# Mutating a nanobody against a DUF3168 domain-containing protein

The target, a DUF3168 domain-containing protein: MNISEELQRYLYAKLRTVPEVLTLAGGRVYDRVPDNATFPYVSFGPSDIVDDGAECIEAETHTIQLDVWSRAVGKGECKNITDGVKKALIRDTPALSDNAIVEMTVPYCQVVTDPDGLTSHGIIQVEIKVEIA

The starting nanobody, numbered sequentially rather than by an antibody scheme: QVQLVESGGGLVQPGGSLRLSCAASGFTFDEFAMNWVRQPPGKGLEWVSGISIDGDATLYADSVEGRFTIIRDNDKKMVYLQMTSLKTEDTAVYYCARYKDLSSDQPRWHEGQGTQVTVSS

This is the structural model for those sequences.
């Protein structure tokens, strides 16, 4: 299993235990959002990988976006789920099977309203620095 | 029409066990995580436990972890709370709930009518 897939599997399992995801989003976390998805939910967005090694240390920085989707009136529901996800991730120190995680952070987190005026969108960018064995 | 009907409460001695049941109807049960919340005498509602849609992830308040077990049966549309090693501070009305509604200024759980649990010598 490659590092990127292992990280996504880790985040998927973690998100399903976040209290706000359970209590507000009904535990709904998707890699591929179903056509008739019930709001609110969390989904996986874009990801990328950047080589972050030094001459004697091989490392990568992975960025994985998480998306929170809500159609409640106002942004409050979306903000609470987004904040709960952020708090859970910044308190976590995951371990990979073959590689060491050096650092996991959330450098970007914002809630916006989509152009339709009806959907709130929480954008959470998770940055994971991995030392390659 | 959404209905959540709790049962199985009663009087029990400290250290005892009790199993609460919640029967759900009027909604697509397997599209929602389910929760237990409780209201101790003279206090507000506090969250006790939650279980994911398919039952493979569970979460507990610190005060009950290791003593309570949440279980769901999607075929029967039931949620259970198995309580063991009960303490007097577990005395409360227990509610089964789908979610906490944050769409208004007064957040509330979407809960049933509740069942009384009393832990007393």
């Amino acid at each position: 299993m490659n590092i990127s897939e292992e990280l996504q599997r880790y985040l998927y399992a973690k998100l399903r235990t976040v209290p706000e995801v359970l209590t507000l989003a009904g535990g709904r976390v998707y890699d591929r959002v179903p056509d008739n998805a019930t709001f609110p939910y969390v989904s996986f967005g874009p990801s990328d990988i950047v080589d972050d090694g030094a001459e004697c240390i091989e490392a990568e920085t992975h960025t994985i976006q998480l998306d929170v989707w809500s159609r409640a009136v106002g942004k409050g529901e979306c903000k609470n789920i987004t904040d709960g996800v952020k708090k859970a991730l910044i308190r976590d120190t995951p371990a990979l099977s073959d590689n060491a995680i050096v650092e996991m952070t959330v450098p970007y987190c914002q809630v916006v309203t989509d152009p339709d005026g009806l959907t709130s969108h929480g954008i959470i960018q998770v940055e994971i620095k991995v030392e390659i064995a | 029409q959404v209905q959540l009907v709790e049962s199985g409460g009663g009087l029990v001695q400290p250290g005892g066990s009790l199993r609460l049941s919640c029967a759900a109807s009027g909604f697509t049960f397997d599209e929602f995580a389910m929760n237990w919340v409780r209201q101790p005498p003279g206090k507000g509602l506090e969250w006790v436990s939650g279980i994911s849609i398919d039952g493979d992830a569970t979460l507990y308040a610190d005060s009950v972890e290791g003593r309570f077990t949440i279980i769901r049966d999607n075929d029967k549309k039931m949620v259970y709370l198995q309580m063991t090693s009960l303490k007097t501070e577990d005395t409360a009305v227990y509610y089964c709930a789908r979610y906490k509604d944050l769409s208004s200024d007064q957040p509330r759980w979407h809960e049933g009518q509740g069942t009384q649990v009393t832990v007393s010598s």

Nothing was measured in the laboratory; all structures and effects on binding are a model's predictions.

## Trial 1: L59H+L102W+W109T

Three hydrophobic binder residues changed together. Leu59 had rested against target Pro19 and Leu22, Leu102 against target Leu24 and Asn80, and Trp109 against target Thr23. The combination was worth a look, because it impaired predicted binding. The variant could not be placed reliably, and no single mutation could be blamed. The starting design remained the current lead.

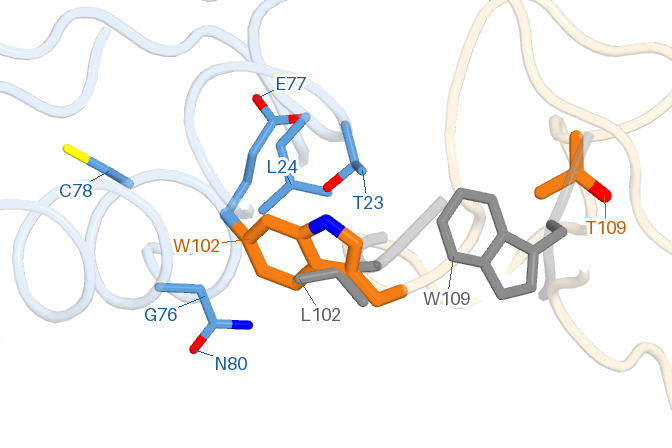
L102W and W109T near target Thr23, Leu24 and Asn80, with old side chains gray, new ones orange and target residues blue. Each close-up shows one of several predicted models, with close polar atoms joined by dashes; the discussion ignores those that don't recur across predictions.

## Trial 2: D56W

Binder Asp56 had formed a salt bridge with target Arg16. Introduced into the current lead, D56W produced a loss in predicted binding. No dependable pose emerged. Beyond removing a charge, the mutation may have put too bulky a ring beside the arginine.

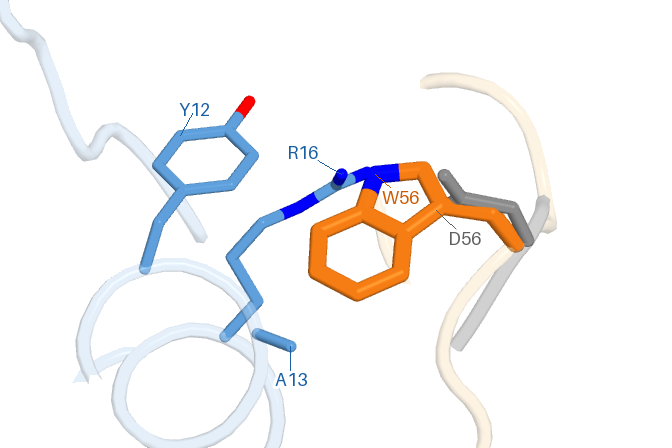
D56W laid onto the earlier pose, with target Tyr12, Ala13 and Arg16.

## Trial 3: L59I

Binder Leu59, which lay against target Pro19 and Leu22, became its isomer isoleucine. For predicted binding, L59I was highly beneficial, and the variant became the current lead.

Ile59 kept those partners and added target Thr17, and the pose shifted. Binder Ser52 now hydrogen-bonded to target Arg16 and leaned on Leu22, while binder Ile53 gained a backbone hydrogen bond with target Gly26. The Asp56 salt bridge disappeared, as did the backbone bonds from binder Ala33 to target Gly26 and binder Lys100 to target Thr23. The benefit probably came from this wider reseating as much as from isoleucine's own contacts.

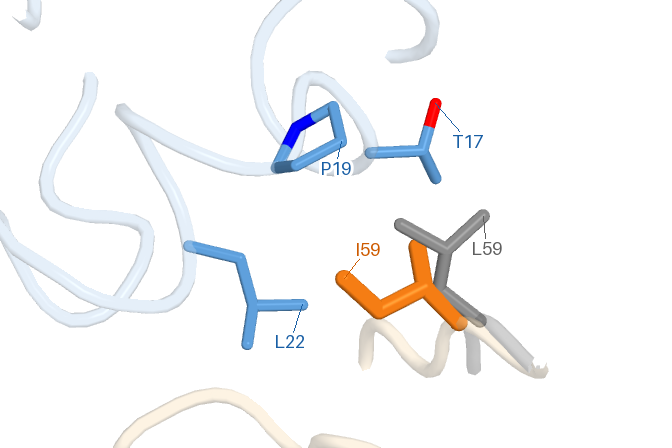
L59I beside target Thr17, Pro19 and Leu22.

## Trial 4: A33W

Binder Ala33 had nestled against target Leu22 and Gly26. Bearing A33W, the nanobody was predicted to bind far less strongly. It had no trustworthy pose. Alanine allows a very close approach, and tryptophan probably found no room.

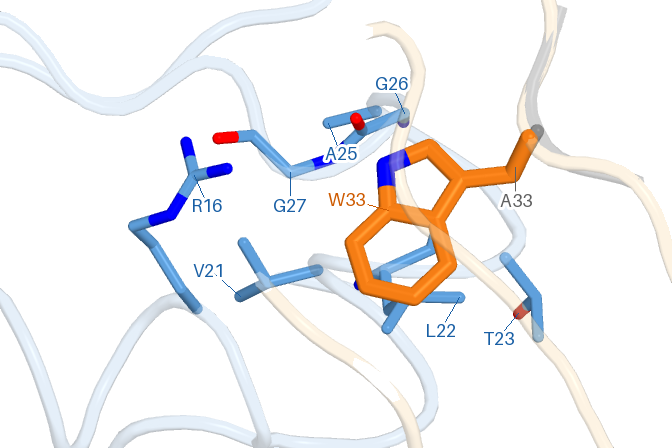
A33W overlaid on the earlier pose, near target Leu22, Thr23 and Gly26.

## Trial 5: I53N

Besides its backbone bond to target Gly26, binder Ile53 had pressed against that glycine and target Arg28. Given I53N, the model expected greatly diminished binding. It settled on no reliable complex. Asparagine offers the same backbone groups, so the likelier cost was the loss of a well-fitting nonpolar side chain.

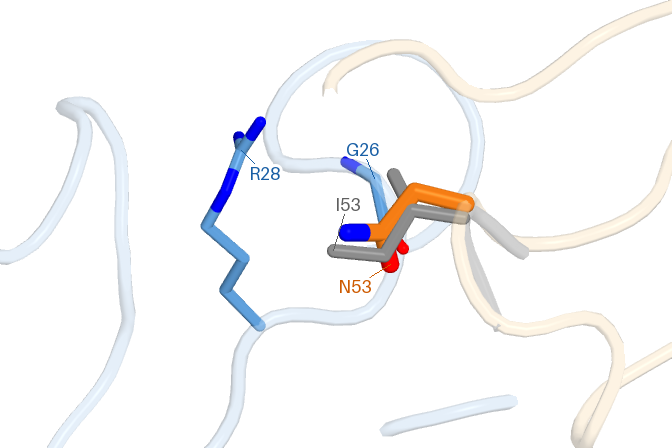
I53N laid onto the earlier pose, with target Gly26 and Arg28.

## Trial 6: E31D+F32Y+T58S

Binder Glu31 had made a backbone hydrogen bond to target Arg28, which binder Phe32 only grazed, while binder Thr58 brushed target Thr17 and Leu22. This conservative set was worth a look, because it hardly moved predicted binding. Asp31 kept the bond, Tyr32 still grazed Arg28, and Ser58 brushed Leu22. Backbone bonds and glancing contacts plausibly tolerate similar side chains. The mutations were not carried forward.

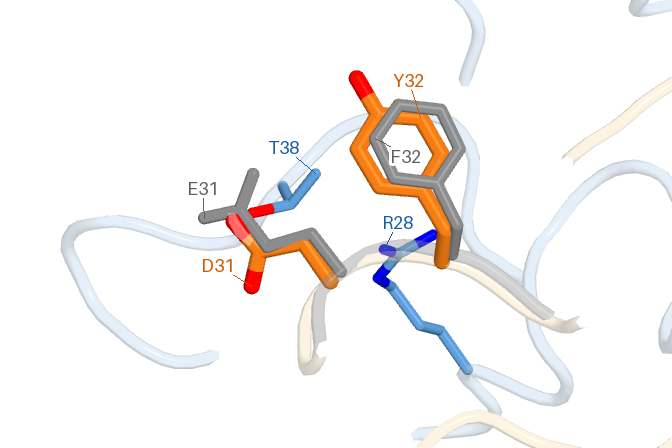
E31D and F32Y with target Arg28 and Thr38.

## Trial 7: I51L

Binder Ile51 had only marginal contact with target Leu22. Introduced into the current lead, I51L produced a large loss in modelled binding.

Leu51 was equally marginal, but contacts elsewhere changed. Binder Glu31 and Ile53 lost their backbone bonds, and Ser52 left target Leu22. The Ala33 backbone bond and Asp56 salt bridge returned, along with binder Trp47's contact with target Thr23. Leucine may have nudged the binder back toward its starting arrangement.

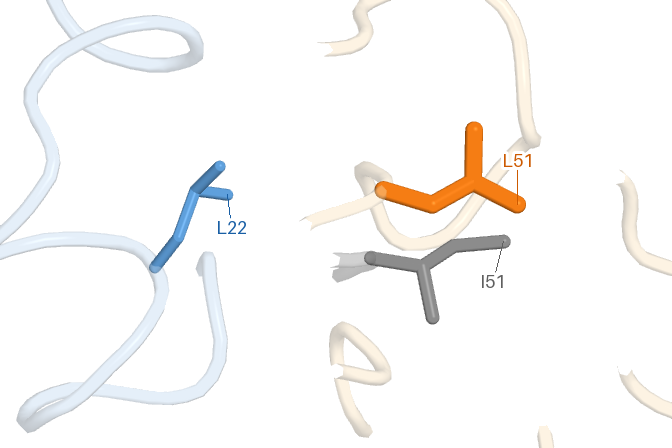
I51L next to target Leu22.

## Trial 8: D30N+F32Y+I59T

On the binder, Asp30 had no persistent target contact, Phe32 skimmed target Arg28, and Ile59 sat against target Thr17, Pro19 and Leu22. For computed binding, the combination was severely detrimental. No credible pose was available to explain why. F32Y had been tolerated in trial 6, which cast suspicion on the other mutations without separating them.

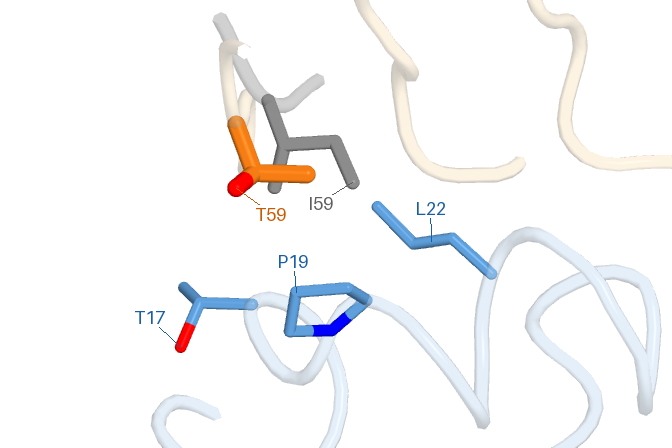
I59T with target Thr17, Pro19 and Leu22.

## Trial 9: D54Y

Binder Asp54 had held a salt bridge with target Arg16. Bearing D54Y, the nanobody was expected to bind much less strongly. Its placement was uncertain. Neutral tyrosine cannot replace a carboxylate's charge, and this bridge, which had survived the shift in trial 3, was probably an anchor.

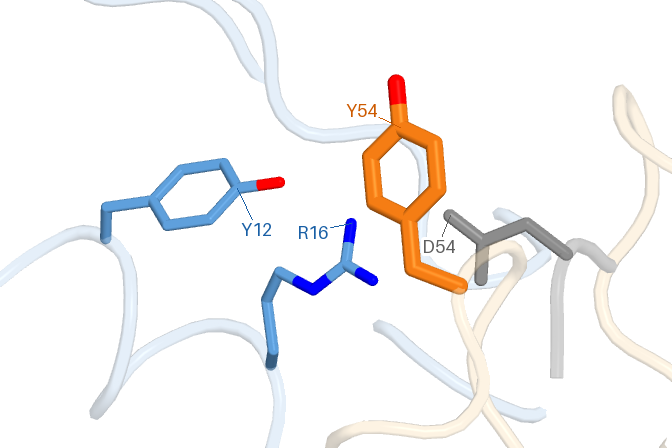
D54Y near target Tyr12 and Arg16.

## Trial 10: F32D

Binder Phe32 had scarcely reached target Arg28. Given F32D, the model expected sharply diminished binding. No pose was convincing, and so faint a contact did not explain the loss. Since tyrosine had been tolerated, an aromatic ring here may support the binder's own loop.

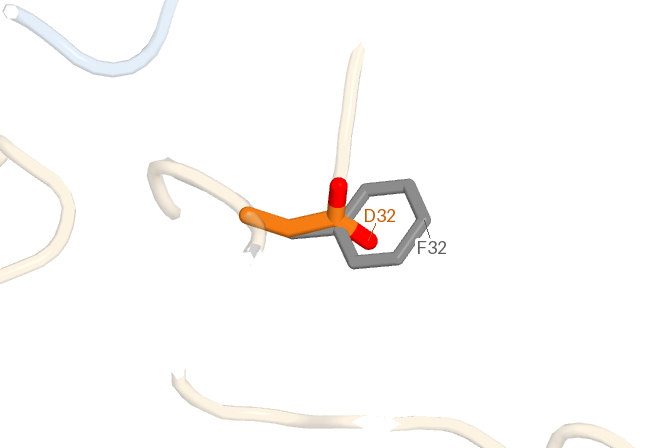
F32D laid onto the earlier pose, with no target residue close enough to draw.

## Trial 11: I53H

Histidine replaced binder Ile53, which had fitted against target Gly26 and Arg28. I53H merited a look, because it badly impaired predicted binding. His53 retained the backbone bond to Gly26 but lost the packing against both residues, and binder Tyr99 came away from target Leu24. As with asparagine, this suggested that isoleucine's nonpolar shape mattered and the backbone bond alone was insufficient.

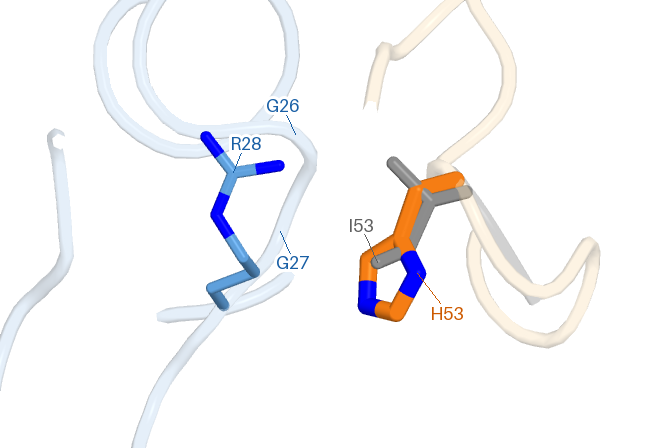
I53H beside target Gly26, Gly27 and Arg28.

## Trial 12: A33G

This mutation removed the methyl group of binder Ala33, the neighbor of target Leu22 and Gly26. Introduced into the current lead, A33G produced a steep loss in predicted binding. The complex could not be modelled with confidence. Glycine probably sacrificed packing and loosened the backbone; taken with A33W, this implied a narrow size preference.

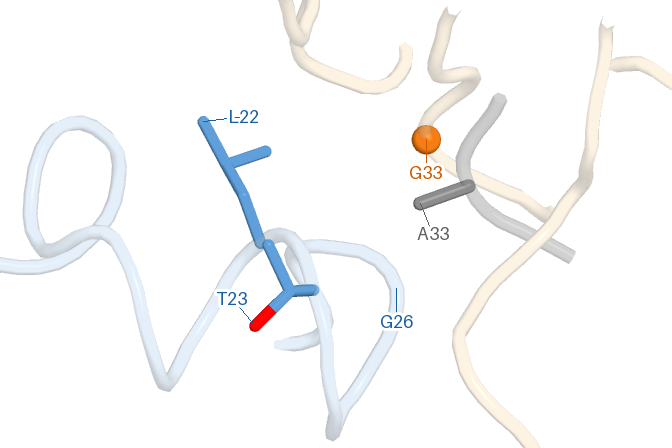
A33G with target Leu22, Thr23 and Gly26.

## Trial 13: F32E

Glutamate replaced binder Phe32, with its glancing contact to target Arg28. For predicted binding, F32E was strongly detrimental. The pose was again unresolved. Both acids had now fared poorly despite the nearby arginine, strengthening the inference that the ring had a structural role.

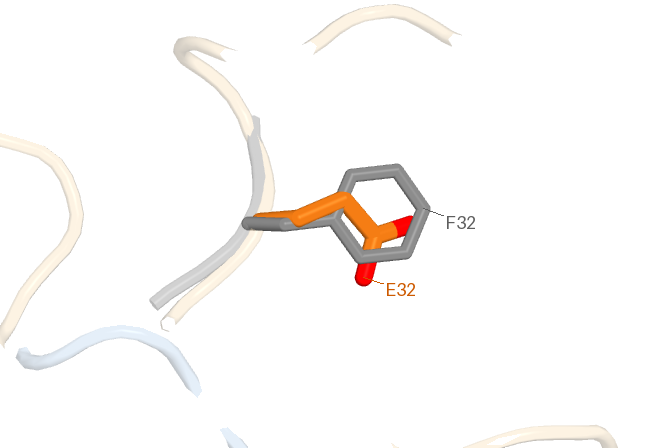
F32E, with no target residue near enough to be shown.

## Trial 14: I59T+L102Y+Q106G

Binder Ile59 had contacted target Thr17, Pro19 and Leu22. In this pose binder Leu102 lay against target Glu77, and binder Gln106 had no lasting target partner. Bearing all three mutations, the nanobody was predicted to bind more strongly, and it became the current lead.

Tyr102 spread across target Leu24, Gly76, Glu77 and Asn80, hydrogen-bonding to the last. Thr59 lost Pro19, kept Thr17 and Leu22, and hydrogen-bonded to the Thr17 backbone. Gly106 made no steady contact. Binder Trp47 and Trp109 picked up target Thr23 and Leu24, respectively, while Glu31 lost its backbone bond. Tyrosine's ring and hydroxyl plausibly suited this partly polar patch, although the trial did not isolate their contribution.

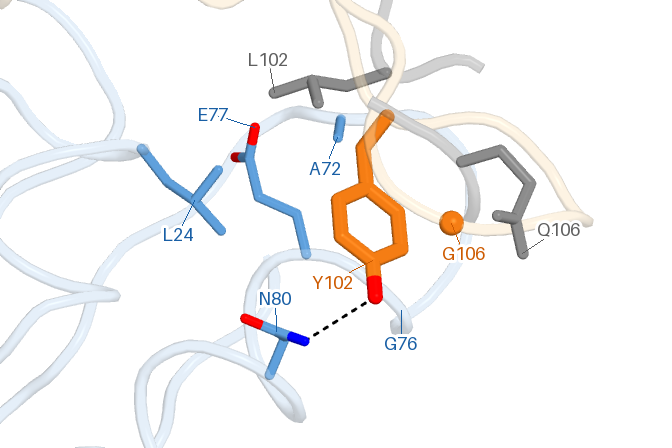
L102Y and Q106G with target Leu24, Gly76, Glu77 and Asn80.

## Trial 15: I51R

Binder Ile51 had still only brushed target Leu22. Given I51R, the model expected essentially unaltered binding, and the current lead stood. Arg51 made the same faint contact. That contact did not explain why arginine was tolerated when leucine had not been, though the two were tried in different backgrounds.

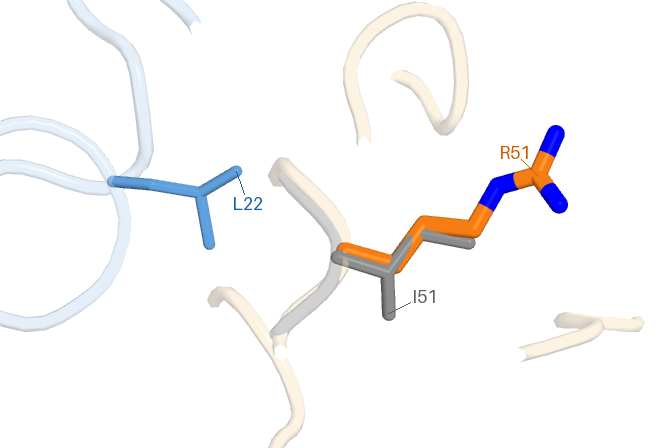
I51R next to target Leu22.

## Trial 16: T59L

Binder Thr59, which touched target Leu22 and Thr17 and bonded to the latter's backbone, reverted to leucine. T59L was worth a look, because it improved predicted binding, and it was kept in the current lead.

Leu59 rested on target Pro19 alone. Binder Glu31 regained its backbone bond, while Ala33 parted from target Leu22 and Trp47 from target Thr23. Nonpolar contact with the proline may have outweighed these losses. Leucine had trailed isoleucine in trial 3, but they were never compared in this background.

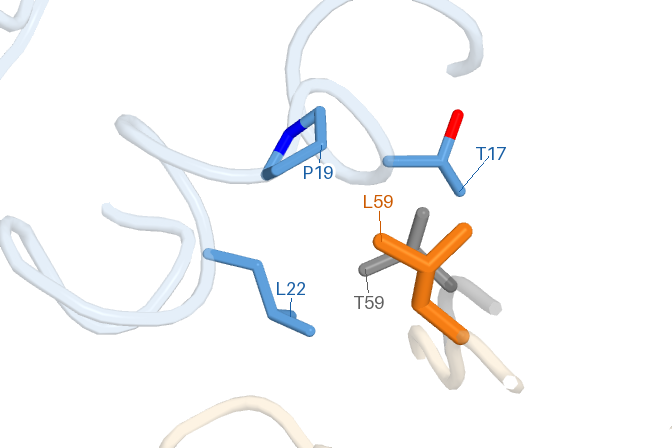
T59L beside target Thr17, Pro19 and Leu22.

## Trial 17: L59G

Glycine removed the side chain with which binder Leu59 met target Pro19. Introduced into the current lead, L59G produced a large loss in computed binding. Gly59 merely skimmed target Thr17 and Leu22. Binder Trp47 settled onto target Pro19 and Thr23, but Glu31 lost its backbone bond and Trp109 left target Leu24. The rearrangement apparently could not make up for the missing bulk.

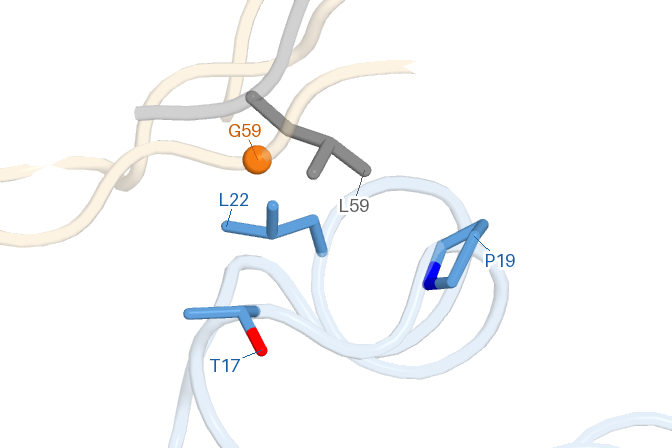
L59G with target Thr17, Pro19 and Leu22.

## Trial 18: S52D+L59T+Y102L

Binder Ser52 had hydrogen-bonded to target Arg16, Leu59 had met target Pro19, and Tyr102 had covered the target patch around Asn80. For predicted binding, the combination was heavily detrimental. No reliable pose resulted. Trial 16 had already placed threonine below leucine, and losing the tyrosine probably added to the cost, but the effects of S52D and Y102L could not be separated.

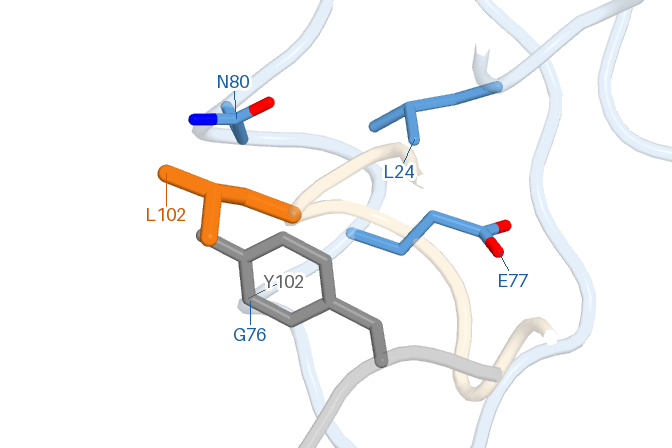
Y102L overlaid on the earlier pose, with target Leu24, Gly76, Glu77 and Asn80.

## The final design and what this target wants

The best design overall came from trial 16: QVQLVESGGGLVQPGGSLRLSCAASGFTFDEFAMNWVRQPPGKGLEWVSGISIDGDATLYADSVEGRFTIIRDNDKKMVYLQMTSLKTEDTAVYYCARYKDYSSDGPRWHEGQGTQVTVSS

With position 59 back at leucine, it differed from the start only by L102Y+Q106G. Its predicted binding was far better, and its interface was modelled with confidence.

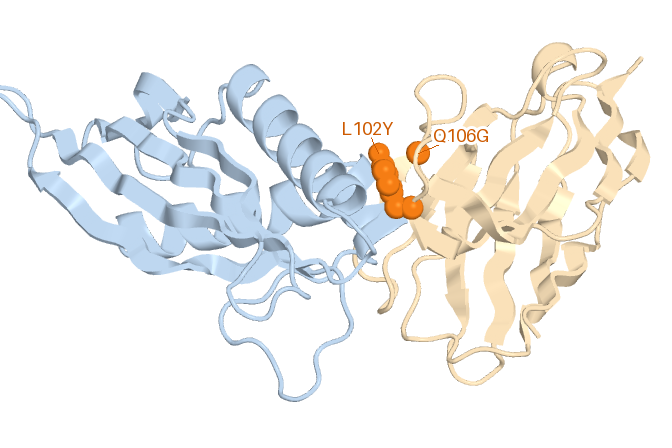
The whole final complex, target pale blue and binder pale orange, with side chains that differ from the start as orange spheres.

The predictions favored a binder that engaged the target's helix and loop from Arg16 to Arg28 and reached the helical patch around Glu77 and Asn80. Target Arg16 was met by an acid at binder position 54, supported by Ser52 and Ala57. The target loop at Gly26 and Arg28 took backbone bonds from binder Ile53 and Glu31, with close packing from isoleucine at 53 and alanine at 33. Binder position 59 favored a branched aliphatic side chain against target Pro19. The binder aromatics Tyr99, Tyr102 and Trp109 gathered around target Leu24, with the tyrosines hydrogen-bonding to target Glu77 and Asn80, respectively.

In the binder, the predictions argued against tryptophan or glycine at 33, polar replacements at 53, bulky aromatics at 54 or 56, and glycine at 59. They also disfavored acids at 32 and leucine at 51, even though those positions hardly met the target.